The target is a phosphoribosylpyrophosphate synthetase from Fulvivirga, possibly one domain of it.

Target sequence: MSTHNLKPLSEVIDDLKKKGFDTDFIYRDGKLHAMNKDKSYNAEDITIKEEYRFEGDSDPADMSILYAIVTSDGEKGSVVDTYGAESDTDLEEFLGHARYEA

Starting antibody, VH and VL, each numbered sequentially as shown: VH: QVQLVQSGAEVKKPGSSVKVSCKASGGTFSNDTIGWVRQAPGQGLEWVGSVVFINLFPNYARKFQGRVTITADKSSNIAYMELTSLRFEDTAVYYCARAENSDDDDSGSPHPNGMDVWGQGTTVTVSS VL: QSALTQPPSASGSPGQSVTISCTGTYNGIQEYGYVSWYQQHAGKVPKLMIFEVSKRPSGVPDRFSGSKSGNTASLTVSGLQAEDEADYYCSSFLRLLYKWVFGGGTKLTVL

The two are predicted to dock like this:
């Protein structure tokens, strides 16, 4: 798994869309939800394909990690884990139970 | 053409709660996101939160987290915003607004567009 | 501090062009992509003028145009008319958080 953080976050997302990773996922209350779809997933239903690491403009502690993921039923998309002011430690614990591409 | 009709003005005491409704007519919310935006007297627009109608998934501005609950009833096409522990600075006009999902392949996956349909606003006054 | 910064005011004479800027901060325009612009006349509800950076809804005159360069979005009002006097707000949809932010607003005065 490699870090691809030389591009702005918006460009990484656009590149992922071109590869078919176009579903937005948000973590809430123990599940990963596909936005604009009536579908949610447990961590074991998730395979993480790539990680992209980004730093904040003025504070490196404002790092974000974008995960490109595939679900067991074939949805492809992304979820972000934001450190600092938007941090979500429950998401980090959830992703600890996901599958990772070797 | 979808229209949004909001509940009437409210006068509330500090520490109380208010629940504002937003009903769609002339269409349904089905795949839309309903946002709640407030405007204090002489101030700018401030996003409070939203609900994605298809899965009833709410999102809130960090400032309101813990005091706001946004819900929706699919069968009646009504969205609700409840704000608790009211303060004097919560005095504002509260708007609901519809953001329709884009299905534009040029921009990639579906996402909410701009808020193109606005309710008439609900004035909430917090006064002792 | 607002995640989107607008000048508090702008002005122009009839027939001229005025450009209003909207500059993002961390997780702003460049990071999340989709900017909208709203016009609000005094005592009225906001009206969507531009979405997806540069697209106009049906019924919005083509003298309203939007663009983006780097971390700054711009609304340009050409052929300025008295009726364009209003408050203008930029907004960004923060796709990764599924949240919106608004700029502080710009009061446009037609001289």
């Amino acid at each position: 798994m490699s870090t691809h953080n030389l591009k702005p976050l918006s460009e990484v997302i656009d590149d992922l869309k071109k590869k078919g990773f176009d579903t937005d996922f948000i973590y809430r209350d123990g599940k990963l939800h596909a936005m604009n779809k009536d579908k949610s997933y447990n961590a074991e239903d998730i395979t993480i394909k790539e990680e992209y690491r980004f730093e904040g403009d003025s504070d490196p502690a404002d790092m974000s990690i974008l995960y490109a993921i595939v679900t067991s039923d074939g949805e492809k998309g992304s979820v972000v884990d934001t450190y600092g002011a938007e941090s979500d430690t429950d998401l980090e614990e959830f992703l600890g139970h996901a599958r990772y591409e070797a | 053409q979808v229209q949004l009709v909001q509940s009437g003005a409210e006068v509330k005491k500090p520490g109380s709660s208010v629940k504002v409704s937003c009903k769609a007519s002339g269409g349904t919310f089905s795949n839309d996101t309903i946002g709640w935006v407030r405007q204090a007297p002489g101030q700018g627009l401030e996003w409070v939160g939203s609900v994605v109608f298809i899965n009833l998934f709410p999102n809130y501005a960090r400032k309101f987290q813990g005091r706001v609950t946004i819900t929706a009833d699919k069968s009646s096409n009504i969205a609700y915003m409840e704000l608790t522990s009211l303060r004097f600075e919560d005095t504002a006009v509260y708007y609901c607004a519809r953001a329709e999902n884009s299905d534009d392949d040029d921009s990639g996956s579906p996402h909410p567009n701009g808020m193109d349909v606005w309710g008439q606003g609900t004035t909430v006054t917090v006064s002792s | 501090q607002s995640a989107l910064t607008q000048p508090p005011s702008a002005s122009g004479s009839p027939g001229q062009s005025v450009t209003i800027s909207c500059t993002g901060t961390y997780n702003g325009i460049q990071e999340y992509g989709y900017v909208s612009w709203y016009q609000q006349h005094a005592g009225k509800v906001p009206k969507l003028m531009i979405f997806e950076v540069s697209k106009r809804p049906s019924g919005v005159p083509d003298r309203f145009s939007g663009s983006k360069s780097g971390n700054t979005a711009s609304l340009t009002v050409s052929g300025l008319q008295a009726e364009d006097e209003a408050d203008y707000y930029c907004s960004s949809f923060l796709r990764l958080l599924y949240k919106w932010v608004f700029g502080g607003g710009t009061k446009l005065t037609v001289l």

Every structure and every binding effect described here is computed by a model, not measured in an experiment.

## Step 1: CDR-H1, CDR-H3 and CDR-L3

Four changes are made to the starting design, which is the first baseline: VH Asn31Lys, Asp105Ser and Pro110Ser, and VL Lys99Ala. VH Asn31 grazes target Asn36, VH Pro110 grazes target Asp24 and Asn36, and VH Asp105 has no lasting contact. VL Lys99 forms a salt bridge with target Glu86.

Predicted affinity falls, and the baseline stays. VH Ser110 hydrogen-bonds to target Asn36 through both backbone and side chain, but VL Ala99 reaches nothing and VH Ser107 loses its backbone hydrogen bond to target Lys17. Alanine has no charge to pair with Glu86, which probably contributes, though four changes came together.

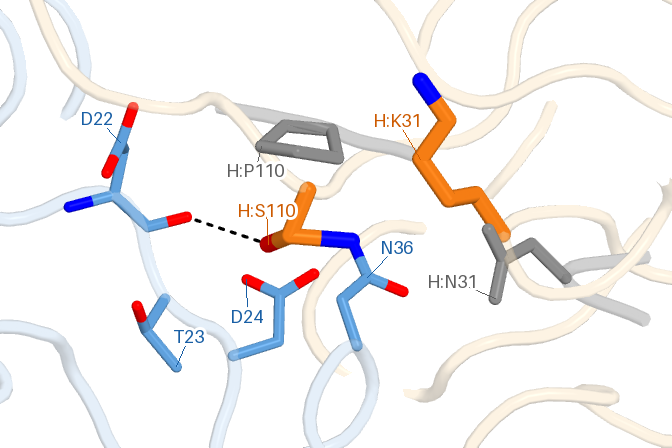
VH Pro110Ser and Asn31Lys, with old side chains in gray, new ones in orange and target residues Asp22, Thr23, Asp24 and Asn36 in blue. Each close-up shows one of several predicted models, with close polar atoms joined by dashes; the text follows the consensus of the predictions, so the two can differ.

## Step 2: CDR-L1

The single change is VL Gln30Gly. In the baseline, Gln30 lies against target Pro8, in a loop at the edge of the interface.

The variant is less likely to bind, by the model, so Gln30 is kept. Gly30 touches nothing on the target, although VL Tyr32 now meets target Ser10. Glycine has no side chain to cover Pro8, and the new tyrosine contact apparently doesn't make up for that.

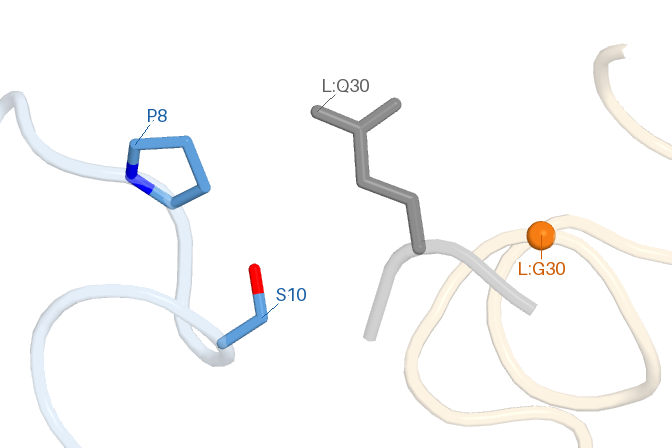
VL Gln30Gly near target residues Pro8 and Ser10.

## Step 3: CDR-H2 and CDR-H3

Two VH changes are tried, Pro58Ile and Ser109Pro. Pro58 makes a backbone hydrogen bond to target Arg28. Ser109 uses its side chain to hydrogen-bond to the backbone of target Asp22, and also rests against that residue.

The predicted effect is negative, and neither change is carried forward. Ile58 only brushes Arg28, while Pro109 sits against target Asp24. VL Asn27 gains a hydrogen bond and contact with target Asp57, and VL Tyr32 meets target Ser10. In exchange, VH Val52 leaves target Met35, and VH Ile54 leaves target Asn36 and Lys37. Proline lacks the hydroxyl that serine used, a likely cost, but the two changes can't be separated.

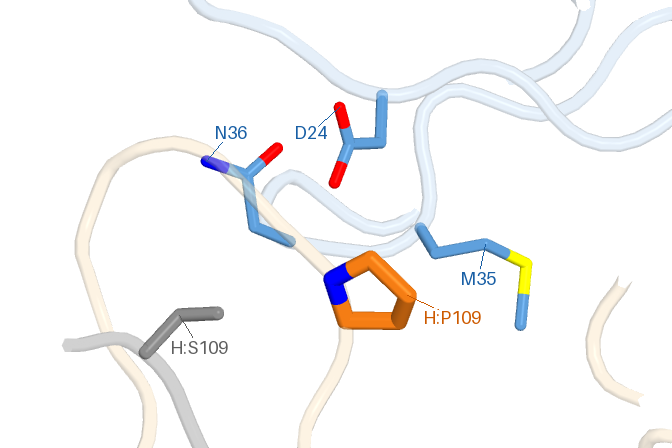
VH Ser109Pro, with the old binder laid onto the new pose, near target residues Asp24, Met35 and Asn36.

## Step 4: CDR-L1

VL Gly28Ala adds one methyl group to a residue that has no lasting contact with the target.

The model predicts a loss, and the baseline is unchanged. Ala28 doesn't touch the target either, so any effect is indirect. VH Ser109 gains a backbone-to-backbone hydrogen bond with target Asp22, while VH Ser107 and VL Tyr34 both lose their hydrogen bonds to target Lys17. Those losses fit the result, but the contacts don't show how a methyl group causes them.

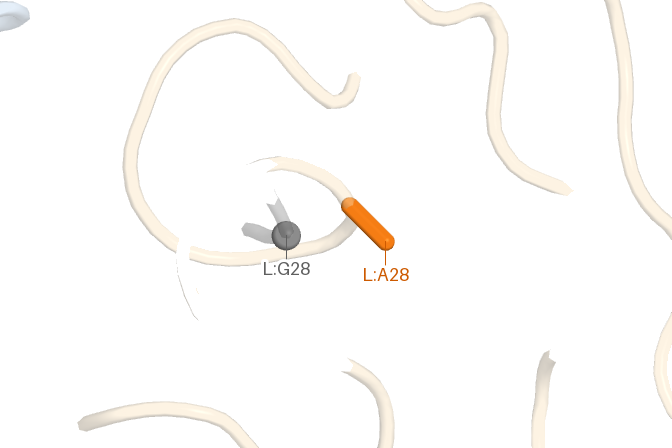
VL Gly28Ala, with no target residue close enough to be drawn.

## Step 5: both chains, four positions

This step combines VH Thr33Asp and Glu100Leu with VL Gln30Glu and Leu97Glu. The two VH residues have no lasting contact in the baseline. VL Gln30 covers target Pro8, and VL Leu97 lies against target Glu86.

Predicted affinity falls by a large margin, and all four changes are dropped. The model gives no placement it trusts, so the new contacts can't be read. VL Leu97Glu would bring a negative charge toward the negative Glu86, and repulsion there may be part of the problem; the other three changes could matter too.

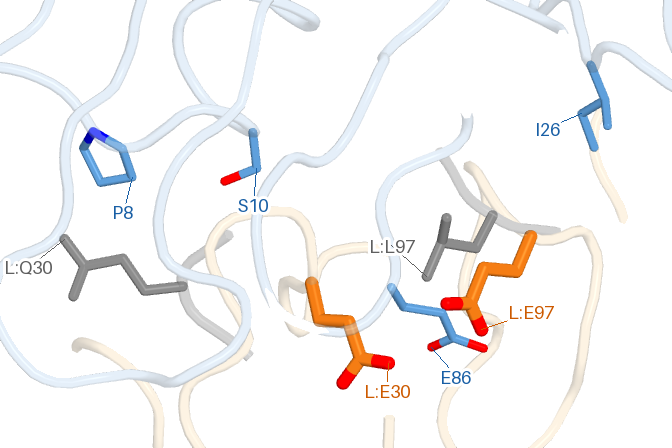
VL Leu97Glu and Gln30Glu near target residues Pro8, Ser10, Ile26 and Glu86.

## Step 6: CDR-H2

VH Ile54Glu and Phe57Gln are made together. Ile54 sits on target Asn36 and Lys37. Phe57 covers more ground, touching target Ile26, Arg28, His33 and Met35.

The result is a large predicted loss, and the baseline keeps both residues. Again there is no reliable placement from which to read contacts. Glutamine is smaller and more polar than phenylalanine, so it probably suits Ile26 and Met35 less well. Charge alone is a poor explanation at position 54, since a glutamate might be expected to get along with Lys37.

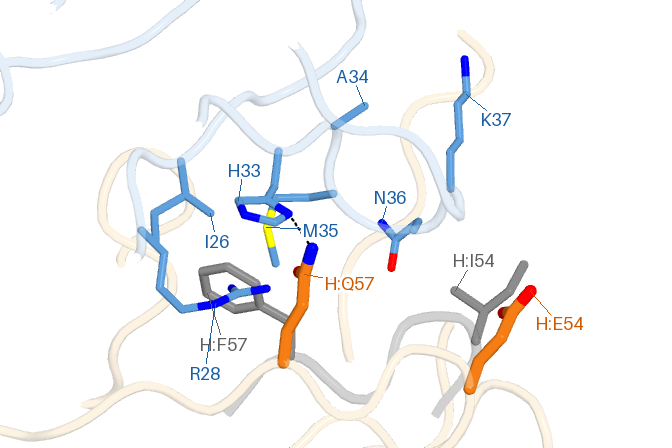
VH Phe57Gln and Ile54Glu near target residues Ile26, Arg28, His33, Ala34, Met35, Asn36 and Lys37.

## Step 7: CDR-H2 and CDR-H3

The changes are VH Val52Ile and Ser107Asp. Val52 rests on target Met35, and Ser107 makes a backbone hydrogen bond to target Lys17.

By the model, this version is less likely to bind, and it is set aside. Ile52 still rests on Met35, so little changes there. Asp107 merely skims target Lys17 and Asp22, and VL Tyr34 also loses its hydrogen bond to Lys17. The two lost hydrogen bonds may outweigh any attraction between aspartate and lysine, but the pair of changes leaves this open.

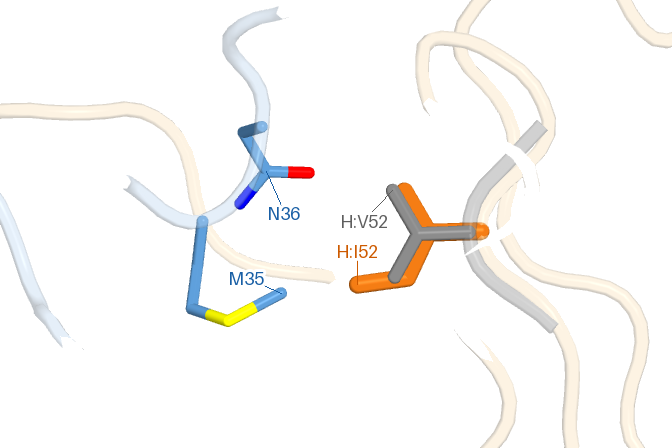
VH Val52Ile near target residues Met35 and Asn36.

## Step 8: CDR-H1, CDR-H2 and CDR-H3

Four VH changes go in together: Asn31Lys, Pro58Asp, Ser107Asp and Gly108Arg. Asn31 grazes target Asn36, Pro58 makes its backbone hydrogen bond to target Arg28, Ser107 makes one to target Lys17, and Gly108 has no lasting contact.

Here the predicted effect is positive, and all four changes join the baseline. Asp58 keeps the backbone hydrogen bond and adds a salt bridge with Arg28. Lys31 and Arg108 have no lasting contact, and Asp107 only skims Lys17. The binder also shifts on the target: VH Lys74, a framework residue, forms a salt bridge with target Asp38, and VH Asn55 meets Asp38 too. Lost are VH Val52's contact with Met35 and the hydrogen bonds from VH Asn55 to the backbone of Lys37 and from VH Asn101 to Asn36. Opposite charges at Arg28 and Asp38 plausibly help, but no single change can be credited.

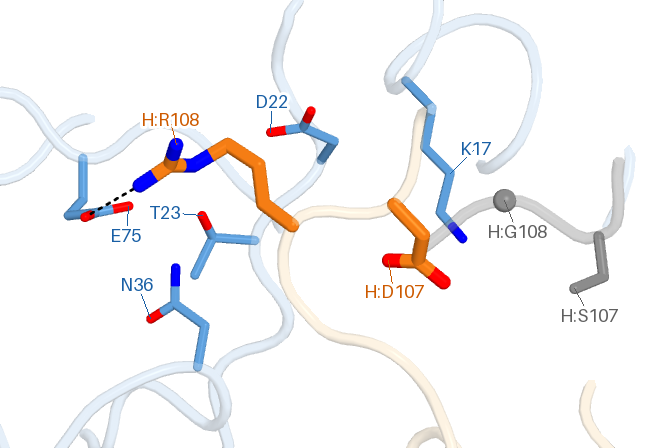
VH Gly108Arg and Ser107Asp, with the old binder laid onto the new pose, near target residues Lys17, Asp22, Thr23, Asn36 and Glu75.

## Step 9: CDR-L3

VL Leu96Thr is tried alone. Leu96 sits in a greasy patch formed by target Leu9, Ile13 and Val80.

The model reports a predicted gain, and Thr96 enters the baseline. This may surprise, because Thr96 keeps only the contact with Val80. Elsewhere, VL Glu31 gains a backbone-to-backbone hydrogen bond with target Ser10, and VL Tyr98 now touches target Asp24. The smaller side chain may let neighboring residues settle better, though the contacts don't prove it.

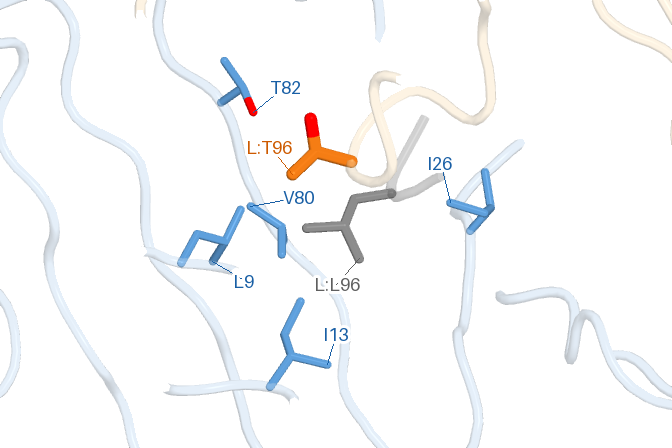
VL Leu96Thr near target residues Leu9, Ile13, Ile26, Val80 and Thr82.

## Step 10: CDR-H2 and CDR-L1

VH Ile54Met is paired with VL Gly33Ile. Ile54 lies on target Asn36 and Lys37, and Gly33 just grazes target Ser10.

Predicted affinity drops, and the baseline holds. Met54 keeps both of the old contacts, and Ile33 now presses on Ser10. VH Asn101 gains a hydrogen bond to Asn36, and VL Ile29 meets target Leu9. Against this, VH Ser109 loses its backbone hydrogen bond to target Asp14, and VL Glu31 loses its contact with Leu9 and the hydrogen bond to that residue's backbone. A greasy isoleucine is a doubtful match for polar Ser10, which may count against it.

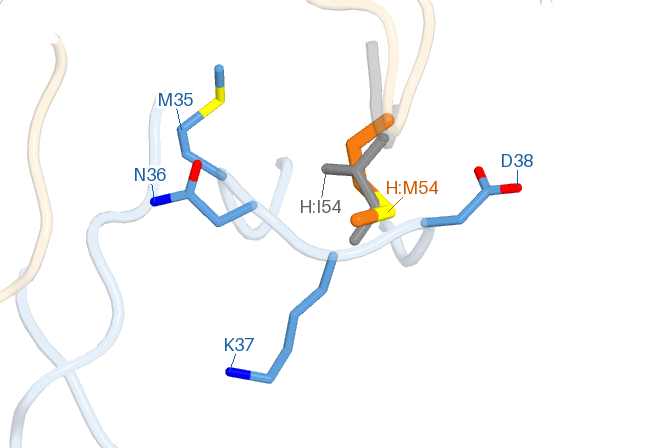
VH Ile54Met near target residues Met35, Asn36, Lys37 and Asp38.

## Step 11: CDR-H3 and CDR-L3

The changes are VH Ser109Trp and VL Lys99Ser. In the current baseline, Ser109 makes a backbone hydrogen bond to target Asp14 and touches target Lys17, while Lys99 only grazes target Glu86.

The variant is far less likely to bind, by the model, and is not kept. Trp109 lies against target Ile13 and Asp24, and the hydrogen bond to Asp14 is gone. Ser99 touches nothing. VL Arg95 gains hydrogen bonds to target Ser78, but VL Glu31 loses its bond to the backbone of Leu9, and VL Tyr98 leaves Asp24. Tryptophan is much larger than serine and probably disturbs its surroundings.

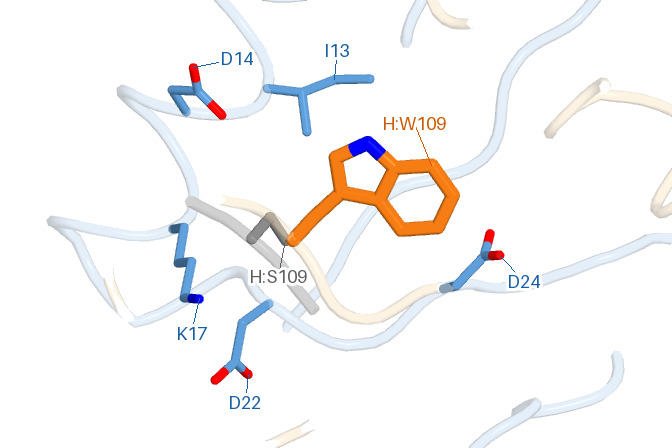
VH Ser109Trp near target residues Ile13, Asp14, Lys17, Asp22 and Asp24.

## Step 12: CDR-H3

The same serine is changed by itself, VH Ser109Leu. Its baseline contacts are again the backbone hydrogen bond to target Asp14 and the touch on target Lys17.

A large predicted loss follows, and Ser109 stays. The model finds no placement it trusts, so there are no contacts to compare. Leucine is bulkier and greasier than serine, a likely poor fit beside the charged Asp14 and Lys17.

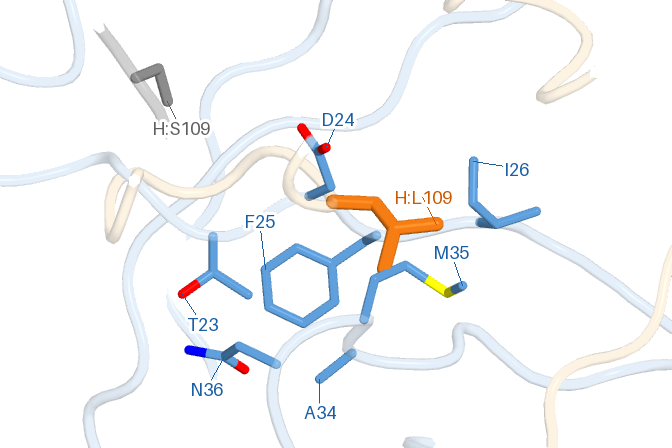
VH Ser109Leu, with the variant laid onto the earlier design's pose, near target residues Thr23, Asp24, Phe25, Ile26, Ala34, Met35 and Asn36.

## Step 13: CDR-H3

VH Pro110Val is the only change. Pro110 lightly touches target Asp22 and Asp24.

The predicted effect is negative, and proline is retained. Val110 makes fuller contact than proline did, lying on target Met35 and Asn36, but the binder shifts. VH Asp105 loses its backbone hydrogen bond to target Lys17, and VH Ser109 loses both its bond to Asp14 and its touch on Lys17. More contact at one residue apparently doesn't repay those polar losses.

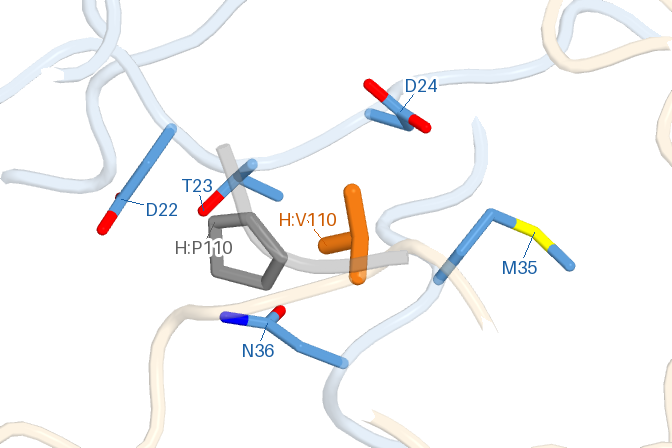
VH Pro110Val, with the old binder laid onto the new pose, near target residues Asp22, Thr23, Asp24, Met35 and Asn36.

## Step 14: CDR-H3 and CDR-L1

VH Asn101Tyr is combined with VL Gly33Ser. Asn101 has no lasting contact in this baseline, and Gly33 grazes target Ser10.

Predicted affinity rises, and both changes are carried forward. Tyr101 lies against target Asn36, and Ser33 hydrogen-bonds to Ser10. VH Lys31 now also touches Asn36, and VH Pro110 rests on target Asp22, while VH Asn55 leaves Asp38. Serine brings a small polar group that glycine lacks, and tyrosine a broad ring; either or both may help.

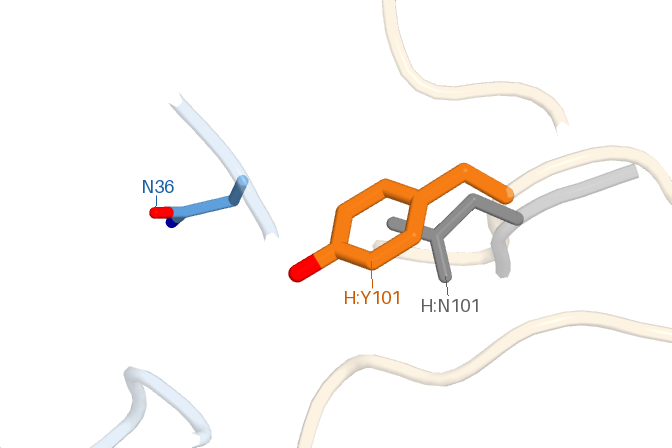
VH Asn101Tyr near target residue Asn36.

## Step 15: CDR-H3

Two earlier changes are reversed together, VH Tyr101Asn and Asp107Ser. Tyr101 covers target Asn36, and Asp107 skims target Asp14, Lys17 and Lys18.

The model predicts a loss, so Tyr101 and Asp107 remain. Asn101 has no lasting contact, and Ser107 only skims Asp14. VH Asp104 gains a salt bridge with Lys17, yet VH Lys31 leaves Asn36 and VH Asp106 loses its backbone hydrogen bond to Lys17. Losing the tyrosine's broad surface is a likely cost, though the reversal at 107 may share it.

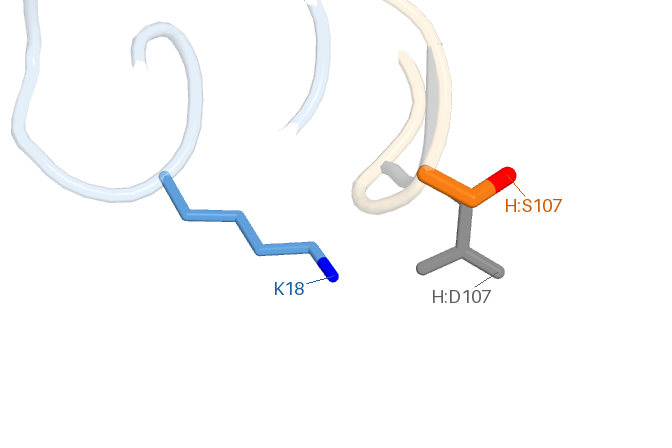
VH Asp107Ser near target residue Lys18.

## Step 16: CDR-H2 and CDR-H3

Four VH changes are made: Asn59Arg, Arg108Asn, Ser109Gly and Pro110Ile. Asn59 grazes target Arg28. Arg108 now forms a salt bridge with target Asp14, Ser109 touches target Ile13 and Lys17 and makes its backbone hydrogen bond to Asp14, and Pro110 rests on target Asp22.

This variant is less likely to bind, by the model, and the baseline stands. Arg59 places a positive charge near the positive Arg28. Asn108 and Gly109 have no lasting contact, Ile110 still rests on Asp22, and VH Lys31 leaves Asn36. Losing the salt bridge to Asp14 while crowding Arg28 with like charge is a reasonable explanation, but the four effects can't be divided.

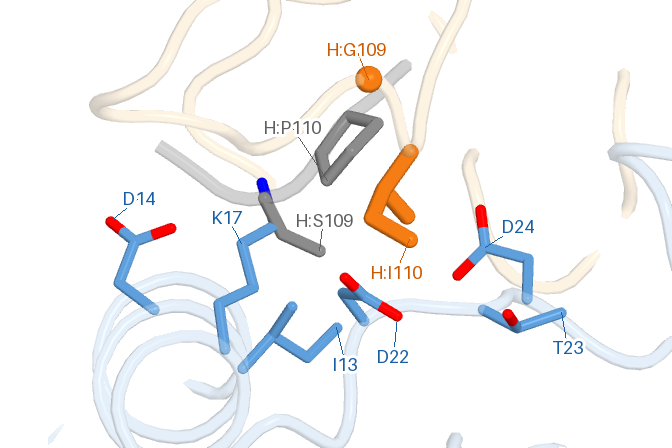
VH Pro110Ile and Ser109Gly near target residues Ile13, Asp14, Lys17, Asp22, Thr23 and Asp24.

## The best design

The best design is the baseline set at step 14. Its predicted affinity is far above that of the starting antibody.

Final design, VH and VL: VH: QVQLVQSGAEVKKPGSSVKVSCKASGGTFSKDTIGWVRQAPGQGLEWVGSVVFINLFDNYARKFQGRVTITADKSSNIAYMELTSLRFEDTAVYYCARAEYSDDDDDRSPHPNGMDVWGQGTTVTVSS VL: QSALTQPPSASGSPGQSVTISCTGTYNGIQEYSYVSWYQQHAGKVPKLMIFEVSKRPSGVPDRFSGSKSGNTASLTVSGLQAEDEADYYCSSFLRTLYKWVFGGGTKLTVL

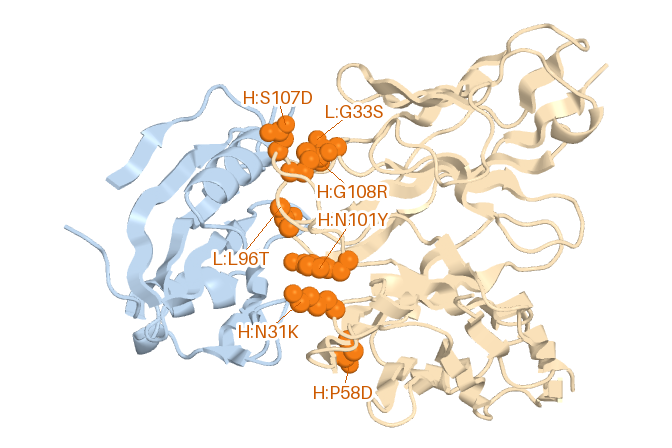
The whole final complex, with the target in pale blue, the binder in pale orange and the side chains that differ from the start as orange spheres.

## What this target wants from a binder

The predictions favor matching charge around the rim. Aspartate at VH 58 pairs with target Arg28, arginine at VH 108 with Asp14, VH Lys74 with Asp38, and VL Arg95 with Asp24. The evidence for 58 and 108 comes from combined changes, so it is suggestive only.

In CDR-H2, the model favors keeping greasy side chains at VH 54 and 57, over Met35 and its neighbors; the polar pair tried there brought a large predicted loss. At VH 101, tyrosine against Asn36 looks better than asparagine, again only in combinations.

VH 109 wants to stay a small serine. Proline, tryptophan, leucine and glycine all accompany predicted losses, and leucine does so alone. Proline is favored at VH 110 over serine, valine and isoleucine, with valine tested alone.

On VL, threonine at 96 is favored over leucine, and glutamine at 30 over glycine, both from single changes. Glycine is favored over alanine at 28, for reasons the contacts don't show. Serine at 33 suits Ser10, with less certainty. Leucine at 97 seems safer than glutamate beside Glu86.

What to avoid, then, is bulk at VH 109, like charge near Arg28 or Glu86, and trading hydrogen bonds to Asp14 and Lys17 for extra greasy contact. Aspartate at VH 107 remains unsettled, since it appears in combinations that went both ways.